Side-chain replacements in a nanobody against a DUF4168 protein

The target is a DUF4168 domain-containing protein from Flavobacteriaceae: MKKLLVLNLCFLSLIPLKSIAQSEIETKAISGAKLICNCTKTSLSKNSIDVVKLAEIYKSYNTNKKLLSKYNSDVQKINNKINLNYSTIESDIYACRSQFTQKYKSYLKNREFLSRIETIINNNPYTAGPKLIKTLAN

The starting binder is a nanobody of 118 residues: QGQLVESGGGLVQPGGSLRLSCADAGDNFSSKILAWYRQAPGKERELVARIFSSGKIEYADFVKGRFTISRDNAKSTLYLQMNSLKPEDTAMYYCARFDSLFSLEEYWGQGTRVTVSA

The predicted pose of the binder on its target:
């Protein structure tokens, strides 16, 4: 049930996309982003990152920055874990990209496809959150 | 815009050695994931080696200890030391980089040609 909620969170970040006419490219981009976001979340969790707190911090940053001070300790803890496990995190998350490029090989030259995925990834707590943590910890 | 410039290719006899270099004019070289790819005539481009920002390295199976990838963050330069070269290593060699952990934008140089011929 939690895994389905994570998938729905990725789709919820795509709600603005439903104001645009659906196409095969859009459908494939949503599927590709889902693969990346889910694989990334799993990789972070496997490497001892508190993905629940990561998502809370990301949400606070994007909706109410005054609440960020509540998470100062959590930001430092997550940053320390990222640093301690960085080699494995980096290679595991890059493997997510490799799975993606293999599955969607025929779409990799399509600019609209890549642009849609990058938009989703830049707005997802698991794919965008680690960079935010590094910024907030400094 | 970060531009990648490869050098060090050339003609070499079987069993010989070459050292390829790739200079990256972009920012934040130390945080990038870097790779060497090659493309022989009529074939698809294939991975040769990858080096992560952490220093972790991946080699293609055909390398079998003959090549060594390395990076010099102070000089913003990626290297490929190629030893025990074989005629099947003949290809255009490209360096590539990803600017962040999940960048889908892959930046490529123009390549440097390696020819291994008796």
């Amino acid at each position: 049930m939690k895994k389905l909620l994570v998938l729905n969170l990725c789709f919820l970040s795509l709600i603005p996309l439903k104001s645009i006419a659906q196409s095969e490219i859009e459908t494939k981009a949503i599927s590709g982003a889902k693969l990346i976001c889910n694989c990334t979340k799993t990789s972070l969790s496997k490497n001892s990152i508190d993905v629940v707190k990561l998502a809370e911090i990301y949400k606070s940053y994007n909706t109410n920055k005054k609440l960020l001070s509540k998470y100062n300790s959590d930001v430092q803890k997550i940053n320390n874990k990222i640093n301690l496990n960085y080699s494995t995190i980096e290679s595991d998350i890059y493997a997510c990209r490799s799975q993606f490029t293999q599955k969607y090989k025929s779409y990799l030259k399509n600019r609209e496809f890549l642009s849609r995925i990058e938009t989703i990834i830049n707005n997802n707590p698991y794919t965008a959150g680690p960079k935010l943590i590094k910024t907030l910890a400094n | 815009q970060g531009q990648l410039v490869e050098s060090g290719g050339g003609l070499v006899q079987p069993g010989g050695s070459l050292r390829l270099s790739c200079a990256d004019a972009g920012d934040n070289f130390s945080s990038k994931i870097l790779a060497w790819y090659r493309q022989a005539p009529g074939k698809e481009r294939e991975l040769v080696a990858r080096i992560f920002s952490s220093g972790k390295i991946e080699y293609a199976d055909f390398v079998k200890g003959r090549f060594t990838i390395s990076r010099d963050n102070a000089k913003s330069t990626l290297y490929l030391q190629m030893n025990s070269l074989k005629p099947e290593d003949t290809a255009m060699y490209y360096c590539a980089r990803f600017d962040s952990l999940f960048s889908l934008e892959e930046y490529w140089g123009q390549g440097t040609r390696v020819t291994v011929s008796a």

Residues are numbered sequentially along each chain, not by an antibody scheme. The site is largely helical. The binder's CDR1 and CDR2 loops meet target Y86, S87, E90, S91 and Y94, while CDR3 extends toward target I93, R97, F100 and I117. All structures and outcomes here are computed, and binding has not been measured. Each variant is made from the best binder so far, the incumbent, and compared with it.

The first variant is F98Y, in CDR3, where the phenylalanine lies against target Y94 and R97. The replacement is predicted to be neutral, and the incumbent stays. Tyrosine retains only the R97 contact, and its hydroxyl appears to add nothing.

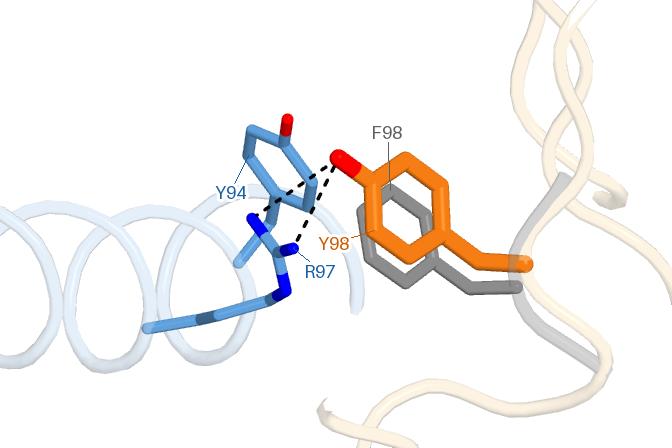
F98Y beside target Y94 and R97, with the old side chain gray, the new one orange and target residues blue. These views use one predicted model apiece and draw its polar contacts as dashes; the text counts only contacts that most of the models share.

I33T+S53A alters a CDR1 isoleucine touching target E90 and Y94, and a CDR2 serine hydrogen-bonded to target Y86 and E90. The predicted loss is large. No reliable pose emerges; reduced nonpolar surface, the missing serine hydroxyl or both could be responsible.

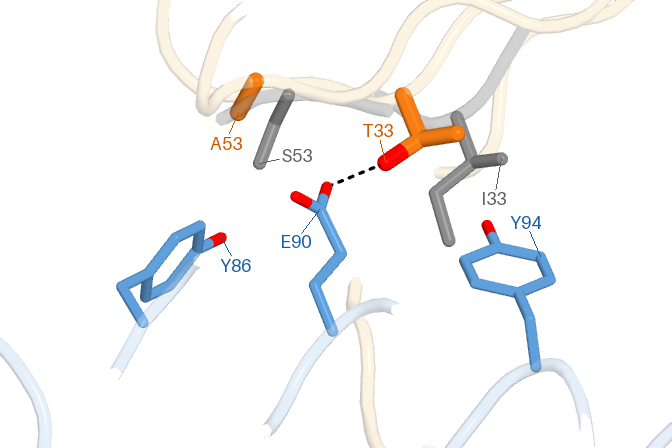
I33T and S53A with target Y86, E90 and Y94.

In F52Y+E106D, the CDR2 phenylalanine rests on target E90, S91 and Y94, and the CDR3 glutamate grazes target R97. The variant is level with the incumbent by the score and is not kept. Tyrosine preserves the ring's contacts, while aspartate forms a salt bridge with R97 that brings no evident net benefit.

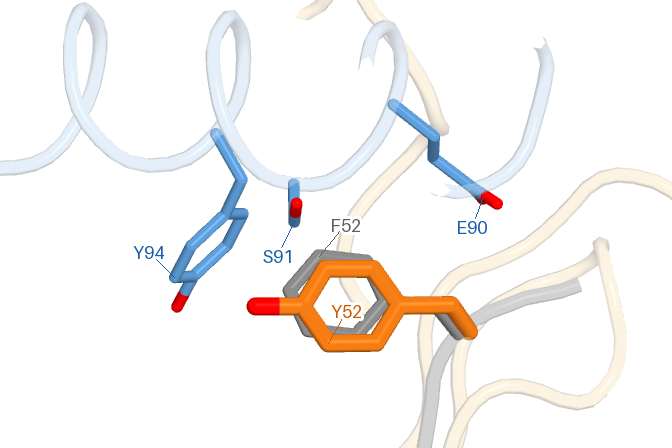
F52Y with target E90, S91 and Y94.

E105A removes a CDR3 carboxylate lying near the like charge of target E118. Predicted binding is essentially unchanged, so glutamate remains. Alanine only brushes target R97 and E118, and binder L101 loses contact with target I93, perhaps offsetting any relief from repulsion.

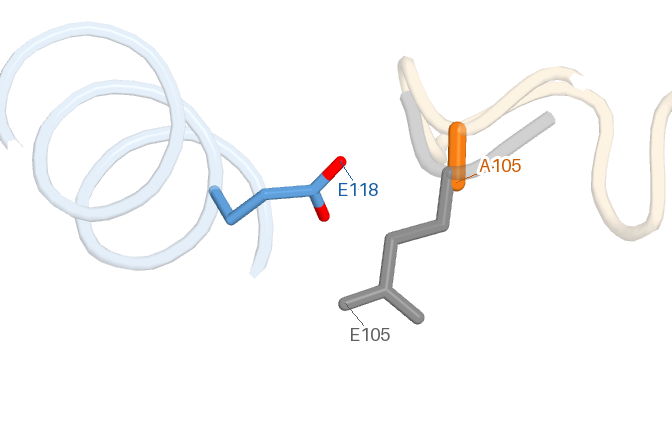
E105A with target E118.

S53D+L101F replaces the serine bonded to target Y86 and E90, along with a CDR3 leucine that touches target E90 and I93. The pair is predicted to diminish binding. The binder cannot be placed with confidence. Aspartate may repel E90, or the phenyl ring may fit poorly.

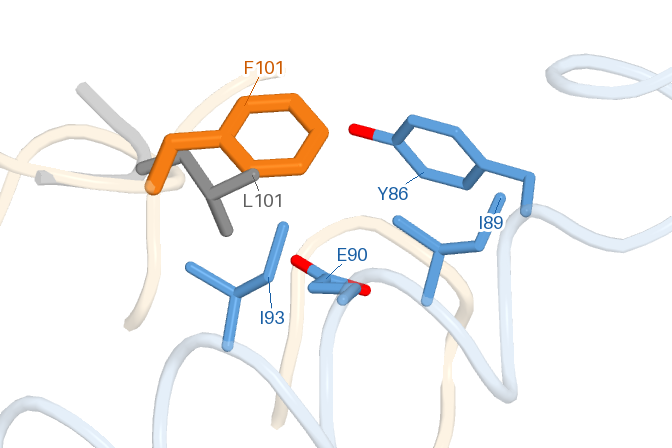
L101F with target Y86, I89, E90 and I93.

R50L+S53K changes the same serine and a CDR2 arginine that both lies against and hydrogen-bonds to target Y94. This variant is inferior by the score. Its pose is uncertain, but leucine cannot reproduce the arginine's hydrogen bond, and lysine may be too long for the serine's place despite a charge complementary to target E90.

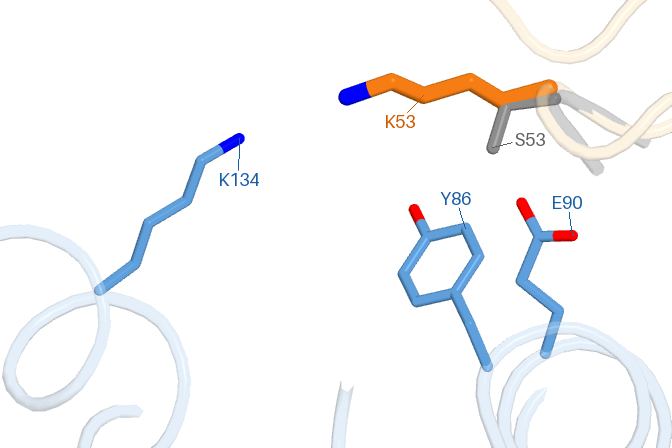
S53K with target Y86, E90 and K134.

In S54A+F102L, the CDR2 serine contacts target Y86 and S87 and bonds to target E90 through both side chain and backbone. The CDR3 phenylalanine touches target T40, I93 and T127. The result is a predicted gain, and this variant becomes the incumbent. Alanine keeps the packing and backbone bond, while leucine keeps I93 and T127. Both hydroxyl and ring seem dispensable, although the contacts do not explain the gain or assign it to either replacement.

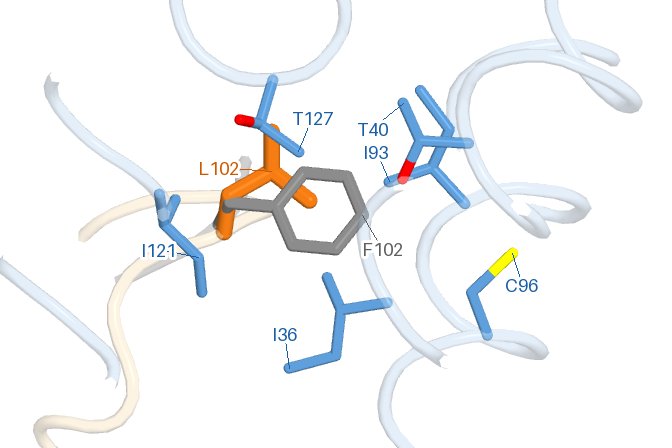
F102L with target I36, T40, I93, C96, I121 and T127.

R50Y+L101W puts aromatic rings in place of the arginine at target Y94 and the leucine at target E90 and I93. It is predicted to be strongly deleterious. No dependable pose results, possibly because the arginine's interactions are lost or the rings crowd the interface.

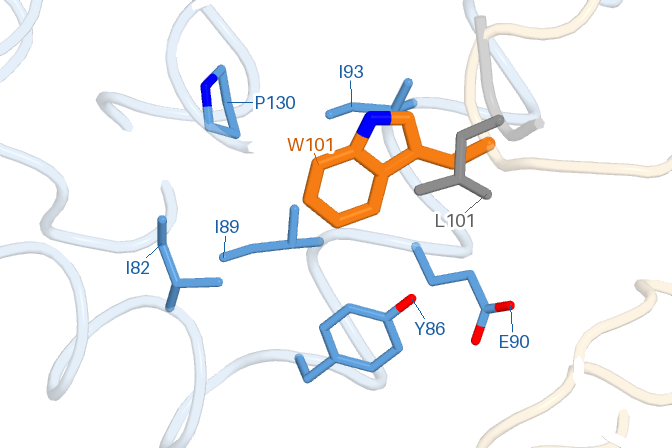
L101W with target I82, Y86, I89, E90, I93 and P130.

S31L+L101I changes a CDR1 serine with no consistent target contact and, again, the leucine at target E90 and I93. A predicted loss follows. Isoleucine retains both partners and binder L31 finds no steady one, so the contacts offer no explanation.

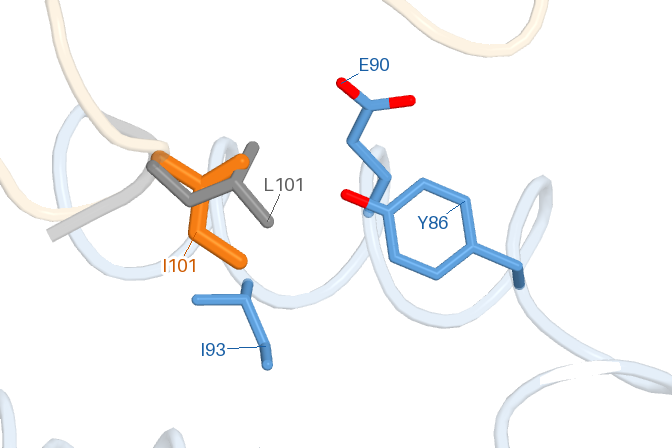
L101I with target Y86, E90 and I93.

L101I alone changes just that leucine beside target E90 and I93. It is predicted to be neutral and is not adopted. The contacts persist, as suits a similarly sized aliphatic residue. The comparison points to S31L as the likely liability in the preceding pair.

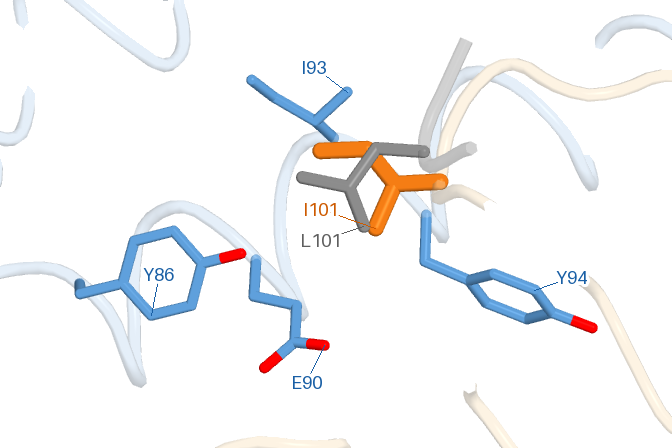
L101I with target Y86, E90, I93 and Y94.

I33N substitutes a polar amide for the isoleucine against target E90 and Y94. By the score, the variant is far inferior. It has no trustworthy pose. Together with the earlier variant containing I33T, this suggests a need for nonpolar bulk here, whether to meet the target or to support the binder's loops.

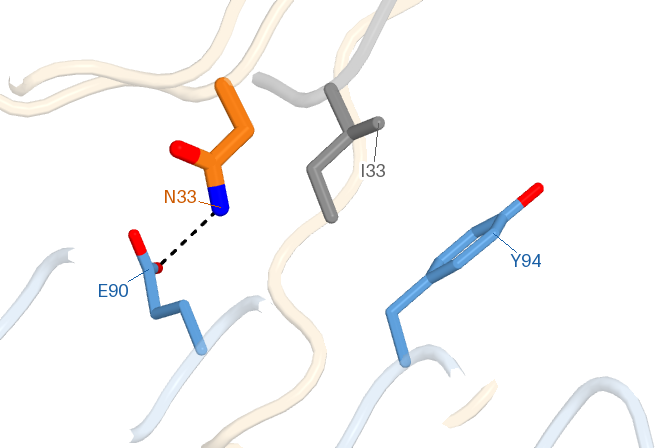
I33N with target E90 and Y94.

R50I+A54L replaces the arginine bonded to target Y94 and the alanine touching target Y86, S87 and E90. The combination is predicted to diminish binding. Isoleucine touches Y94 without a hydrogen bond; binder Y37 now supplies one, while binder I33 loses contact with that tyrosine. Leucine retains only Y86, giving up S87 and the backbone bond to E90, perhaps because it is too large. Either replacement could account for the loss.

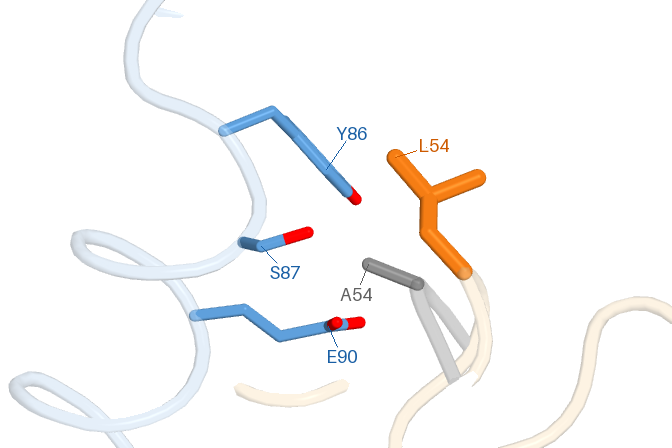
A54L with target Y86, S87 and E90.

F98L+L101D changes the phenylalanine on target Y94 and R97 and the leucine on target E90 and I93. The pair is predicted to boost binding and is carried forward. Binder L98 keeps both partners, D101 touches only target I93, and binder I33 parts from target Y94. With no added contacts, the reason is unclear, and neither replacement can be credited alone.

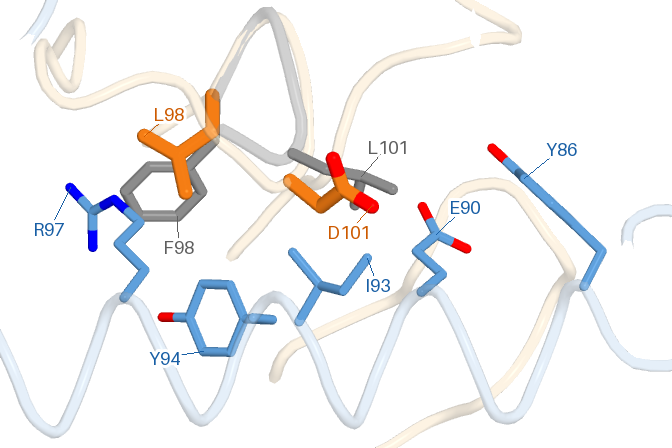
F98L and L101D with target Y86, E90, I93, Y94 and R97.

D101K reverses the charge of the aspartate resting on target I93. The variant is superior by the score and becomes the incumbent. The pose shifts, and lysine makes a backbone hydrogen bond to target R97, which binder L98 no longer touches. Binder L102 leaves target I93 and T127 for F100, L114 and I117. The gain may come from seating leucine on this hydrophobic patch, since the lysine forms no salt bridge.

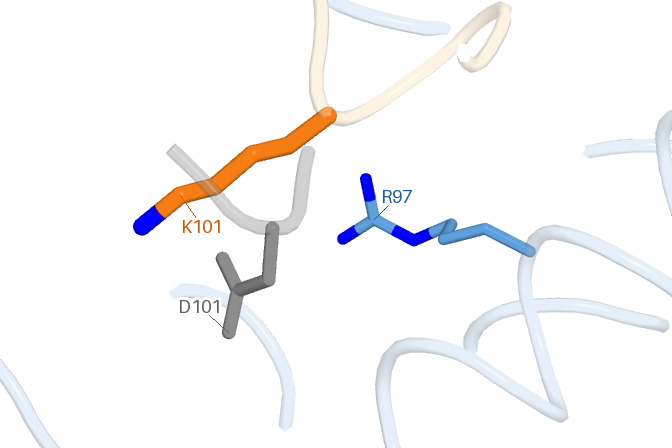
D101K with target R97, the old binder superimposed on the new pose.

S53G+L104I alters the serine hydrogen-bonded to target E90 and a CDR3 leucine now lying against target Y94, R97, S98 and T101. The outcome is a large predicted loss. Glycine keeps only the backbone bond to E90. In a shifted pose, isoleucine makes a backbone bond to R97 and occupies target F100, L114 and I117, while binder L102 loses F100 and L114 and binder K101 loses its R97 bond. The missing hydroxyl and the rearranged CDR3 contacts are both plausible causes.

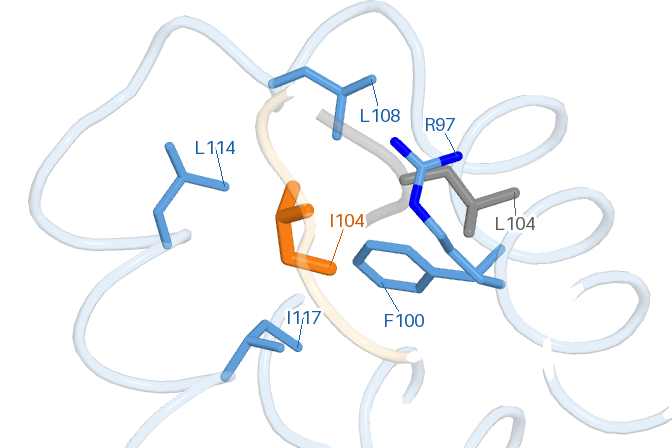
L104I with target R97, F100, L108, L114 and I117, the old binder superimposed on the new pose.

R50K keeps the positive charge of the arginine that contacts and hydrogen-bonds to target Y94. It is predicted to be deleterious. Lysine makes both interactions, but the pose moves: binder K101 trades its bond to target R97 for contact with E90, and binder L102 leaves target F100 and L114. Arginine's longer reach and planar end may therefore help orient the whole binder.

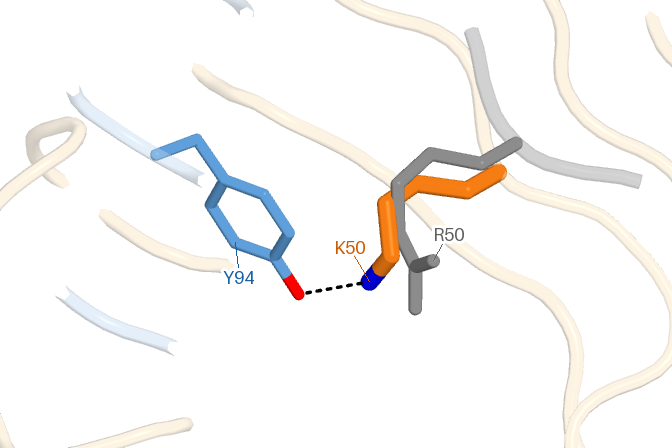
R50K with target Y94.

The best design is S54A+F98L+L101K+F102L, far superior to the start by the score and with a confidently predicted interface: QGQLVESGGGLVQPGGSLRLSCADAGDNFSSKILAWYRQAPGKERELVARIFSAGKIEYADFVKGRFTISRDNAKSTLYLQMNSLKPEDTAMYYCARLDSKLSLEEYWGQGTRVTVSA

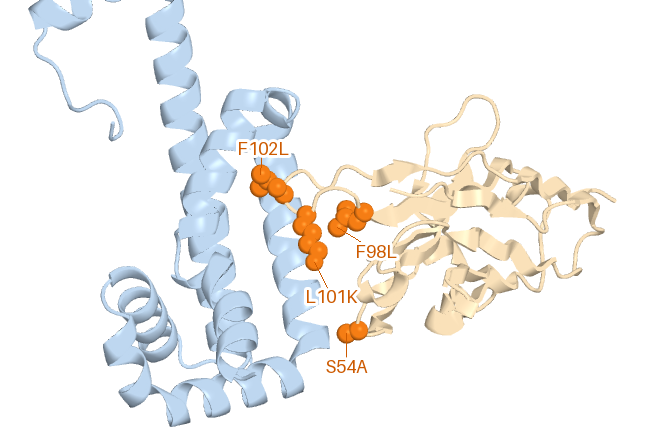
The final complex, with the target pale blue, the binder pale orange and side chains that differ from the start as orange spheres.

The predictions favor a binder whose CDR2 grips the target helix from Y86 to Y94. That means arginine at binder position 50 for target Y94, an aromatic ring at 52, and K56 hydrogen-bonding to target S91. Small residues appear to suit binder positions 53 and 54, serine for its bonds to target E90 and alanine for close packing, although neither position is varied alone. In CDR3, the favored arrangement has leucines at 98 and 104 against target Y94, lysine at 101 with a backbone bond to target R97, and leucine at 102 on target F100, L114 and I117. Binder E105 adds a salt bridge to target K109.

The predictions disfavor polar residues at binder position 33, even though I33 is not among the final contacts, and replacement of binder R50, even by lysine. Less certainly, because the evidence comes from pairs, they argue against replacing binder S53, and against leucine at 31 or 54, aromatic rings at 101 and isoleucine at 104.